Engineer: How does a nanobody grip a surface where acidic side chains, which favor water, lie among greasy ones, which avoid it? That is the problem on UPF0235 protein MFUM_60007 from Methylacidiphilum.

The target sequence is: MASARLLIKVLANAKKTELVGMHGEAIKIKLSAPPVEGKANELLLSFLSDRLEVPKGLLRIEKGEKSRLKTIVINEWLEKDSPQDFLLKTKVKKQEEER

The starting nanobody, numbered sequentially along the chain, is: EVQLVESGGGLVQPGGSLRLSCAASGSYVELLTKAWYRQAPGKGRELVAGIRFNGKINYADSVKGRFTISRDNAKNTLYLQMNSLRPEDTAVYYCAFGSRRGLSEEALGYWGQGTLVTVSS

Backbone model:
């Protein structure tokens, strides 16, 4: 019920994983994953989980699983800001235990 | 839509114990960050204890060593064991769940109606 959606443009096989910015209506994300589609998708979901600070299990690729342009569903998104706005404003957080 | 119902509150003498339960229903509840908050009369709500979705547990300093938070994911139930209760523990206790890692009120989007705990002789 409280679901939100993200449109992502993926560039796999990059030297490092990073959020690049807007590309049209999508967020462009570079992924440092081998050119095997399943691995890039897992890295994407892990990256988004870390950035959005939500459990990975609440994220799902709804459309474009084998495409560079993907629609991601975030279940139980309760923030007033869209996930897109949240990602564009949020700095990277690498917090394993102190968060 | 996640729904939370607390139970187990009541009147107890200082030094006594109570166990609070929070029954949760709804989708994805096992994946969520879970917490207990309390609100004493005339005061704001304060965090008592939390289990973040990554498993990390936090306690307020005022309850460390006396209270234990736990969960049973198979039953979608969150617990708060409260021992060595003091009059200053008197408050309405709320369970709260959220999809974010944080334990702030803002990060916890689902709240129960509360259960009253009164510690008095």
């Amino acid at each position: 019920m409280a679901s939100a959606r993200l449109l992502i443009k993926v560039l796999a096989n990059a030297k490092k994983t990073e959020l690049v910015g807007m590309h049209g209506e999508a967020i462009k994300i570079k992924l440092s994953a081998p050119p095997v589609e399943g691995k890039a998708n897992e890295l994407l979901l892990s990256f988004l989980s870390d950035r959005l600070e939500v459990p990975k299990g609440l994220l799902r690729i709804e459309k474009g699983e084998k495409s560079r342009l993907k629609t991601i569903v975030i279940n139980e998104w309760l923030e007033k800001d869209s996930p897109q706005d949240f990602l564009l404003k949020t700095k990277v957080k690498k917090q394993e235990e102190e968060r | 839509e996640v729904q939370l119902v607390e139970s187990g509150g009541g009147l107890v003498q200082p030094g006594g114990s109570l166990r609070l339960s929070c029954a949760a229903s709804g989708s994805y509840v096992e994946l969520l960050t879970k917490a207990w908050y309390r609100q004493a009369p005339g005061k704001g709500r304060e965090l008592v204890a939390g289990i973040r979705f990554n498993g990390k547990i936090n306690y307020a300093d005022s309850v460390k060593g006396r209270f234990t938070i736990s969960r049973d994911n198979a039953k979608n139930t969150l617990y708060l064991q409260m021992n060595s209760l003091r009059p200053e523990d008197t408050a309405v206790y709320y369970c709260a769940f959220g999809s974010r890692r944080g334990l702030s009120e803002e990060a916890l989007g689902y709240w129960g109606q509360g259960t009253l705990v009164t510690v008095s002789s």

Analyst: The structures and binding effects here are computed, so treat them as plausible estimates rather than measurements. The site consists mostly of target loops, E53 to P55 and E76 to E79, with helical residues such as L58 and F86.

Engineer: The binder's A107, in CDR3, has no steady target contact. Would skipping A107L mean missing a better binder?

Analyst: Yes, it is predicted to bind better, and it becomes the running best. The leucine only grazes target E79, so the contacts don't explain the gain.

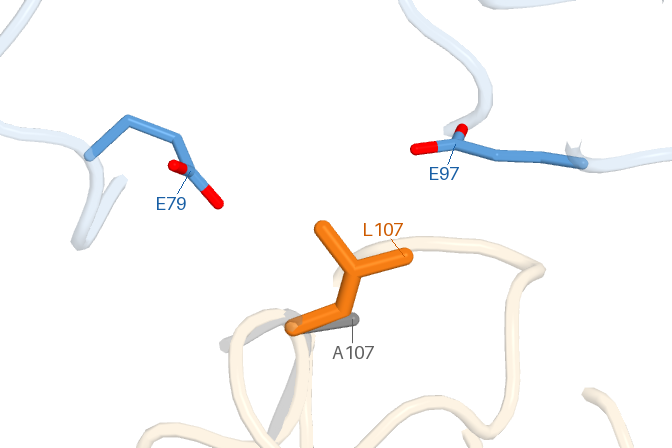
A107L near target E79 and E97, with the old side chain gray, the new one orange and target residues blue. These views use one predicted model apiece and draw its polar contacts as dashes; the description keeps to bonds found in a majority of the models.

Engineer: The binder's Y110, in CDR3, hydrogen-bonds to target E76 and packs against L78. Is binding impaired by Y110G?

Analyst: Yes, in the prediction. Glycine loses that bond and only brushes L78. Binder S99 gains a hydrogen bond to the target's L78 backbone but stops packing against E76, which apparently cannot make up for the missing tyrosine.

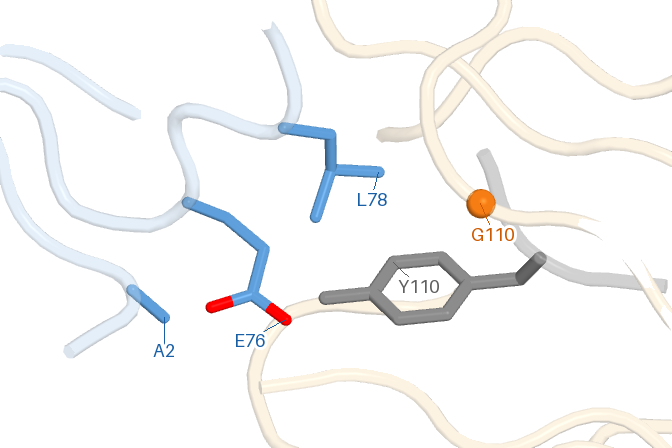
Y110G with target A2, E76 and L78.

Engineer: Binder S99, also in CDR3, rests against target E76 and hydrogen-bonds to its backbone. Determine whether binding rises after S99P.

Analyst: Predicted binding rises, and the running best now carries A107L and S99P. Proline gives up the hydrogen bond but packs against both E76 and L78. Its ring probably suits that leucine and may stiffen the loop.

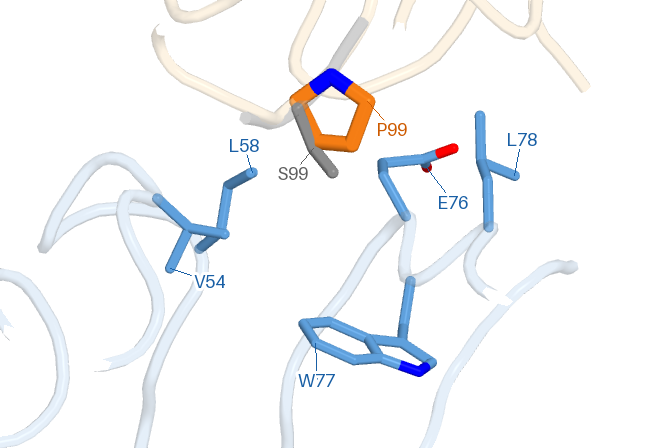
S99P with target L58, E76, W77 and L78.

Engineer: Binder L107 just grazes target E79. Does the L107F variant bind more tightly or more loosely than the running best?

Analyst: More loosely, according to the model, so leucine stays. Phenylalanine makes the same faint contact, leaving the preference unexplained.

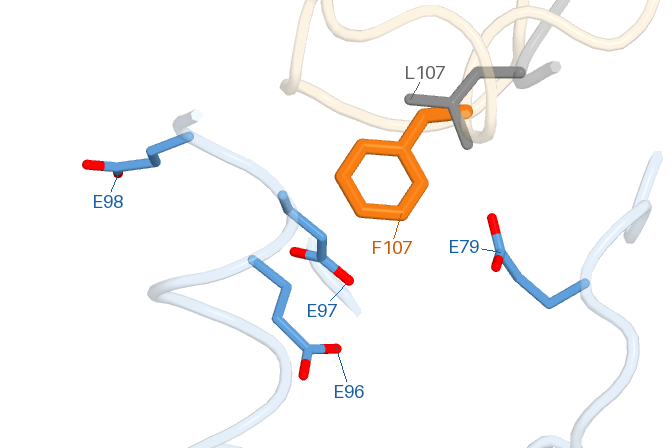
L107F with target E79, E96, E97 and E98.

Engineer: Binder R101, in CDR3, packs against target E53, forms a salt bridge with it and shares a backbone-to-backbone hydrogen bond. Label R101Y as gain, loss or neutral.

Analyst: Neutral in the prediction, so arginine stays. Tyrosine keeps only the backbone bond, which suggests that the main chain matters more here than the charge.

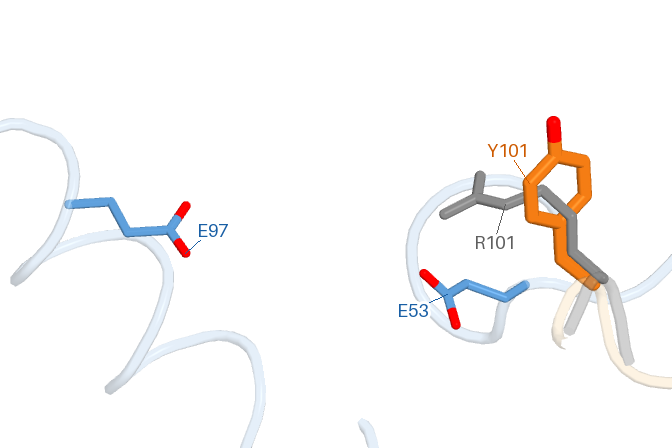
R101Y with target E53 and E97.

Engineer: The binder's F53, in CDR2, lies against the target's E53, V54 and P55. State how F53K alters the interaction.

Analyst: The modelled interaction is greatly diminished. Lysine barely reaches P55, binder R100 loses its hydrogen bond to the target's L52 backbone, and binder R101 loses its backbone bond and packing with E53. Despite the nearby acid, this stretch seems to need a broad nonpolar face.

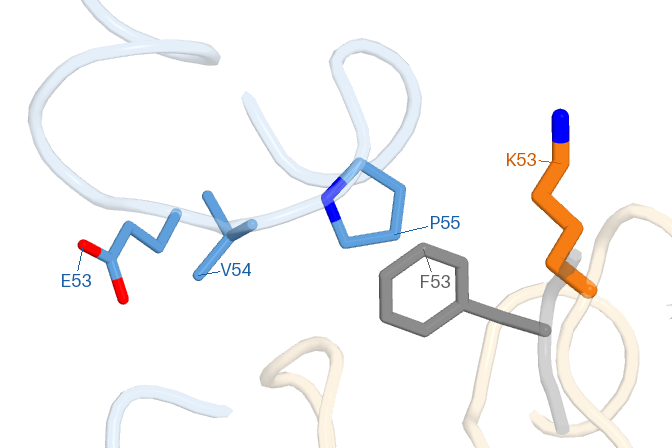
Binder substitution F53K with target E53, V54 and P55.

Engineer: Binder R100, in CDR3, forms salt bridges with target E53 and E79, hydrogen-bonds to the L52 backbone and packs against E53 and F86. Would skipping R100K mean missing a better binder?

Analyst: No, predicted binding declines. Lysine keeps the L52 bond and E79 bridge and packs against both glutamates, but loses F86 and the E53 bridge. Binder R101 also loses its bridge and packing with E53. Arginine's flat, branched tip probably serves more partners than a single amine can.

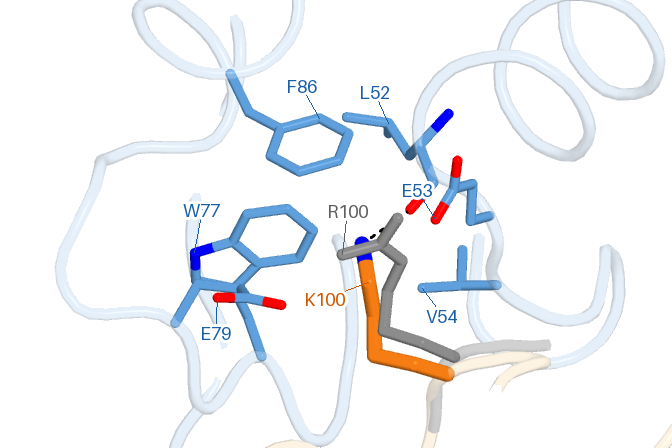
R100K with target L52, E53, E79 and F86.

Engineer: Binder L31, in CDR1, sits against target P55, G57 and L58. Is binding impaired by L31E?

Analyst: Yes, severely, in the model. Glutamate touches the same residues, while binder R101 stops packing against target E53. The likely cost is keeping a carboxylate from water on a nonpolar patch.

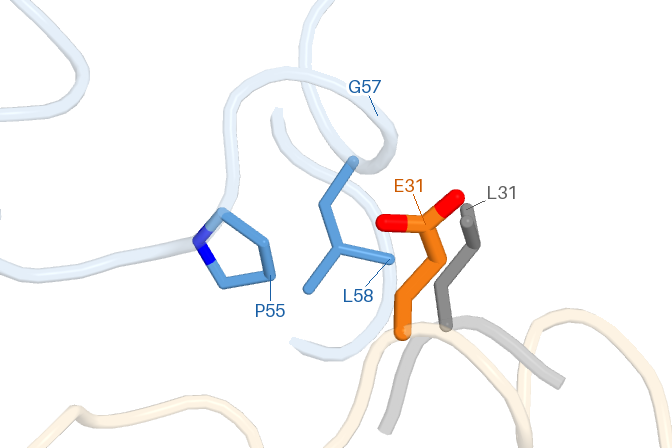
L31E with target P55, G57 and L58.

Engineer: Binder Y28, in CDR1, packs against target L58, N75 and E76 and hydrogen-bonds to N75. Determine whether binding rises after Y28R.

Analyst: No, predicted binding falls sharply. Arginine keeps L58 and bonds to the target's G57 backbone, but leaves N75 and E76. Binder R101's packing with target E53 goes too. A flexible cation seems a poor replacement for the ring.

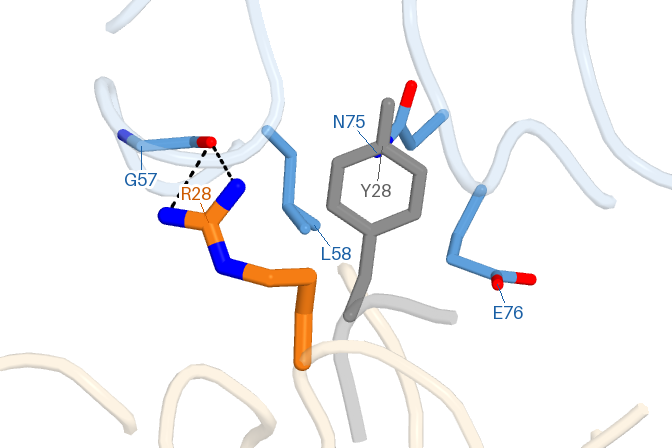
Y28R with target G57, L58, N75 and E76.

Engineer: Take the same tyrosine, spanning target L58, N75 and E76. Does Y28S bind more tightly or more loosely than the running best?

Analyst: Much more loosely, by prediction. Serine retains only a faint touch on L58. Its hydroxyl presumably needs the ring's length to reach N75.

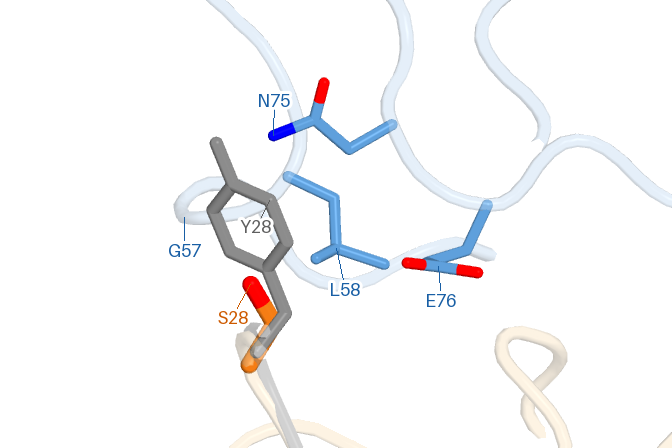
Y28S with target G57, L58, N75 and E76.

Engineer: Binder P99 packs against target E76 and L78. Label P99T as gain, loss or neutral.

Analyst: A large predicted loss. Threonine contacts target L58 instead. Binder R101 trades its bridge and packing with target E53 for a bridge to D50, and binder R100 gains a bond to the E53 backbone. Since serine held E76, threonine's branching may be what unsettles the loop.

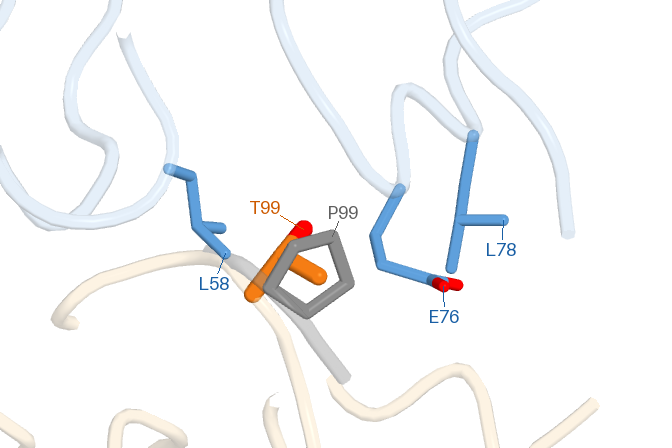
P99T with target L58, E76 and L78.

Engineer: Binder S27, in CDR1, lightly touches target E76. State how S27A alters the interaction.

Analyst: The modelled interaction is about the same, and serine stays. Alanine has no steady contact, so that touch probably contributes little.

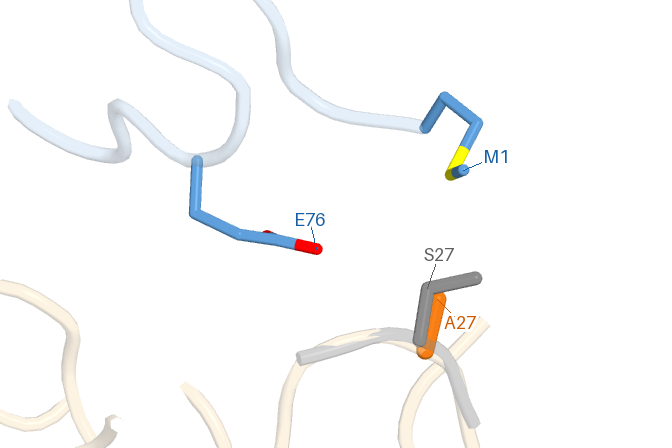
S27A with target M1 and E76.

Engineer: Back to binder Y110, bonded to target E76 and resting on L78. Would skipping Y110T mean missing a better binder?

Analyst: No, predicted binding drops steeply. No reliable pose emerges, so I can't describe new contacts. Threonine is plausibly too short to do tyrosine's two jobs, though that doesn't explain why it fares worse than glycine.

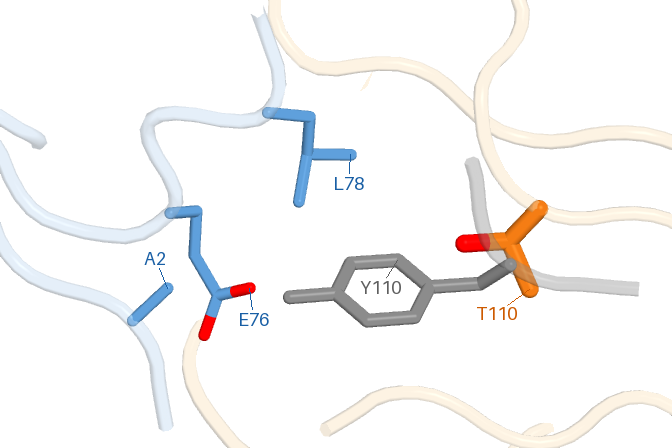
Y110T with target A2, E76 and L78.

Engineer: Binder G109, in CDR3, only brushes target L78. Is binding impaired by G109R?

Analyst: Yes, the predicted impairment is large. Arginine packs against L78, but binder R100's backbone partner switches from target L52 to E53, and both R100 and R101 stop packing against E53. The added bulk may distort CDR3.

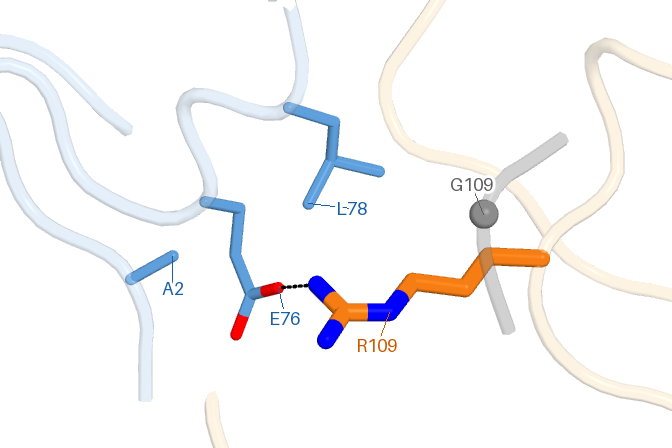
G109R with target A2, E76 and L78.

Engineer: Binder Y110 still holds target E76 and L78. Determine whether binding rises after Y110P.

Analyst: No, it falls heavily in the prediction, and the pose is too uncertain to read. Like glycine and threonine, proline lacks the hydroxyl-bearing aromatic ring, and it may also strain the backbone.

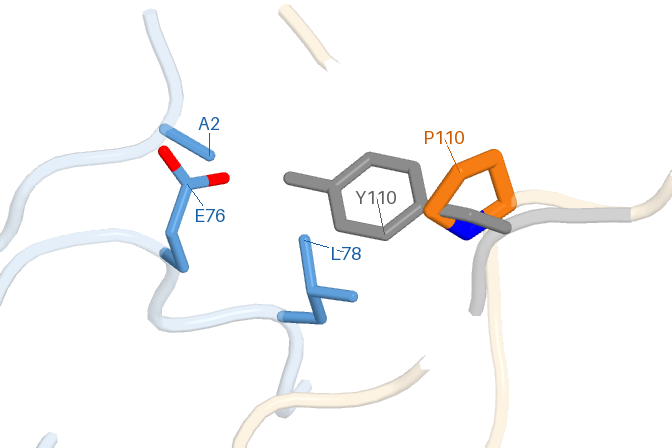
Y110P, laid onto the earlier design's pose, with target A2, E76 and L78.

Engineer: Binder R100 links target L52, E53, E79 and F86. Does R100W bind more tightly or more loosely than the running best?

Analyst: Far more loosely, the model suggests, with no dependable pose. Tryptophan cannot form salt bridges. Together with the milder loss for lysine, that implies both charge and shape matter.

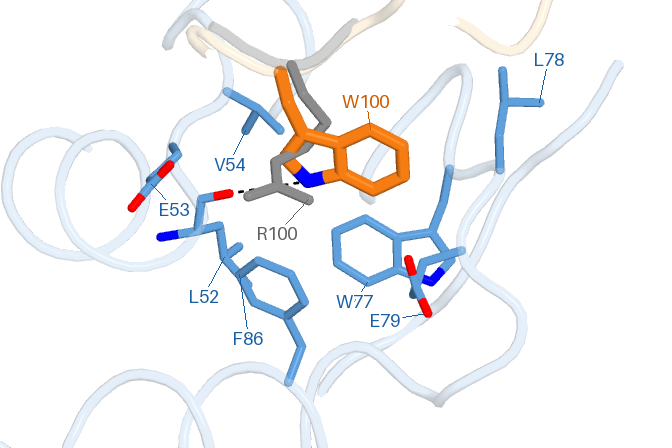
R100W with target L52, E53, E79 and F86.

Engineer: Binder L31 covers target P55, G57 and L58. Label L31Y as gain, loss or neutral.

Analyst: A large loss is predicted. Tyrosine covers the same patch, and binder Y110 gains packing with target E76. However, binder Y28 loses E76, and binder R101 loses its bridge and packing with target E53. The patch seems to favor a compact nonpolar side chain over either a charged or a bulkier one.

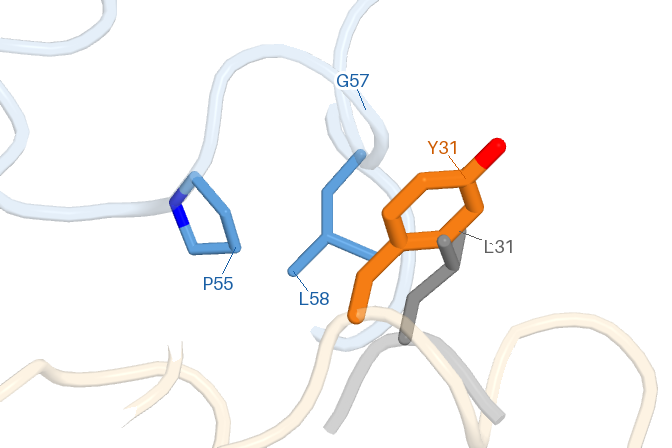
L31Y with target P55, G57 and L58.

Engineer: Binder L32, in CDR1, makes only faint contact with target L58. State how L32F alters the interaction.

Analyst: The predicted interaction is enhanced, and L32F joins the running best. Phenylalanine packs against target L58 and E76, although binder R100 stops packing against target E53. The ring probably fills space that leucine leaves open.

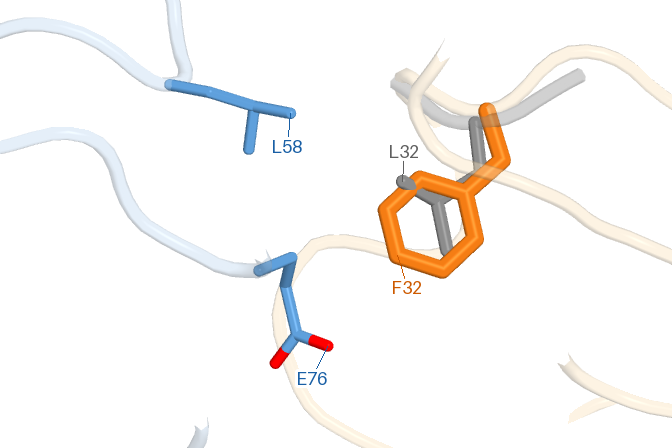
L32F with target L58 and E76.

Engineer: The binder's N58, in CDR2, has no steady target contact. Would skipping N58D mean missing a better binder?

Analyst: No, it is expected to bind about the same, so asparagine stays. Aspartate makes no steady contact either, presumably leaving its charge in water.

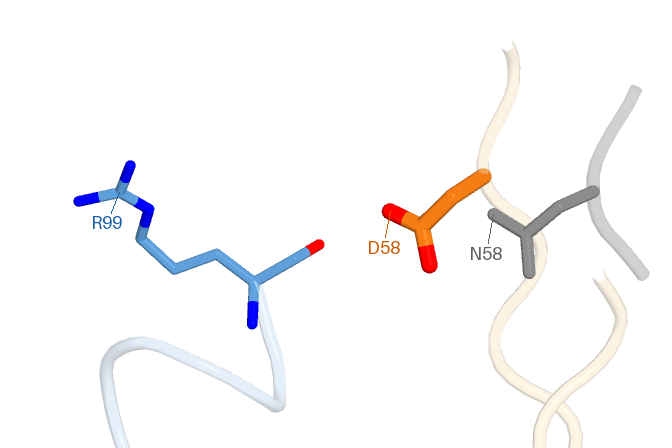
Binder substitution N58D with the target's R99.

Engineer: Which design comes out best overall?

Analyst: The one carrying L32F, S99P and A107L. It is predicted to bind far better than the starting nanobody, with a confidently modelled interface.

Its sequence is: EVQLVESGGGLVQPGGSLRLSCAASGSYVELFTKAWYRQAPGKGRELVAGIRFNGKINYADSVKGRFTISRDNAKNTLYLQMNSLRPEDTAVYYCAFGPRRGLSEELLGYWGQGTLVTVSS

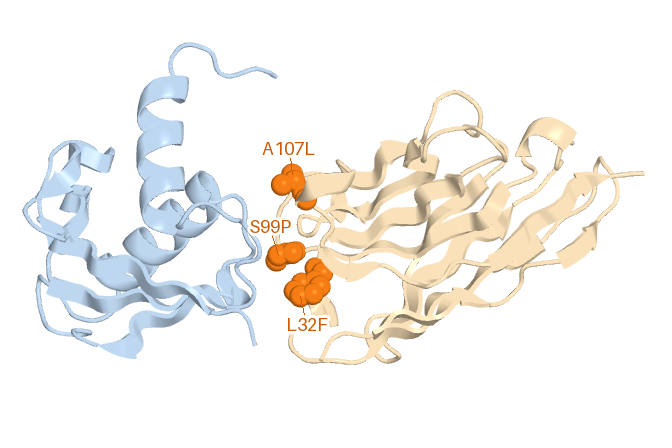
The final complex, with the target pale blue, the binder pale orange and side chains that differ from the start as orange spheres.

Engineer: What does this target want from a binder?

Analyst: The predictions favor closely fitted nonpolar packing alongside a well-placed arginine. Binder F53 and a compact L31 cover the surface around target P55, while F32 and P99 pack around target L58, E76 and L78. Binder Y28 and Y110 each supply a ring plus a hydrogen bond, to target N75 and E76 respectively. Binder R100 joins target E53, E79, F86 and the L52 backbone. Leucine is preferred at binder position 107 for unclear reasons, while positions 27, 58 and 101 tolerate the substitutions tried.

In the binder, the predictions argue against charge at 28, 31 or 53, shrinking either tyrosine, replacing R100, threonine at 99, and added bulk at 31 or 109. Acids on the target are not reason enough to add a positive charge, especially in place of a ring that already fits.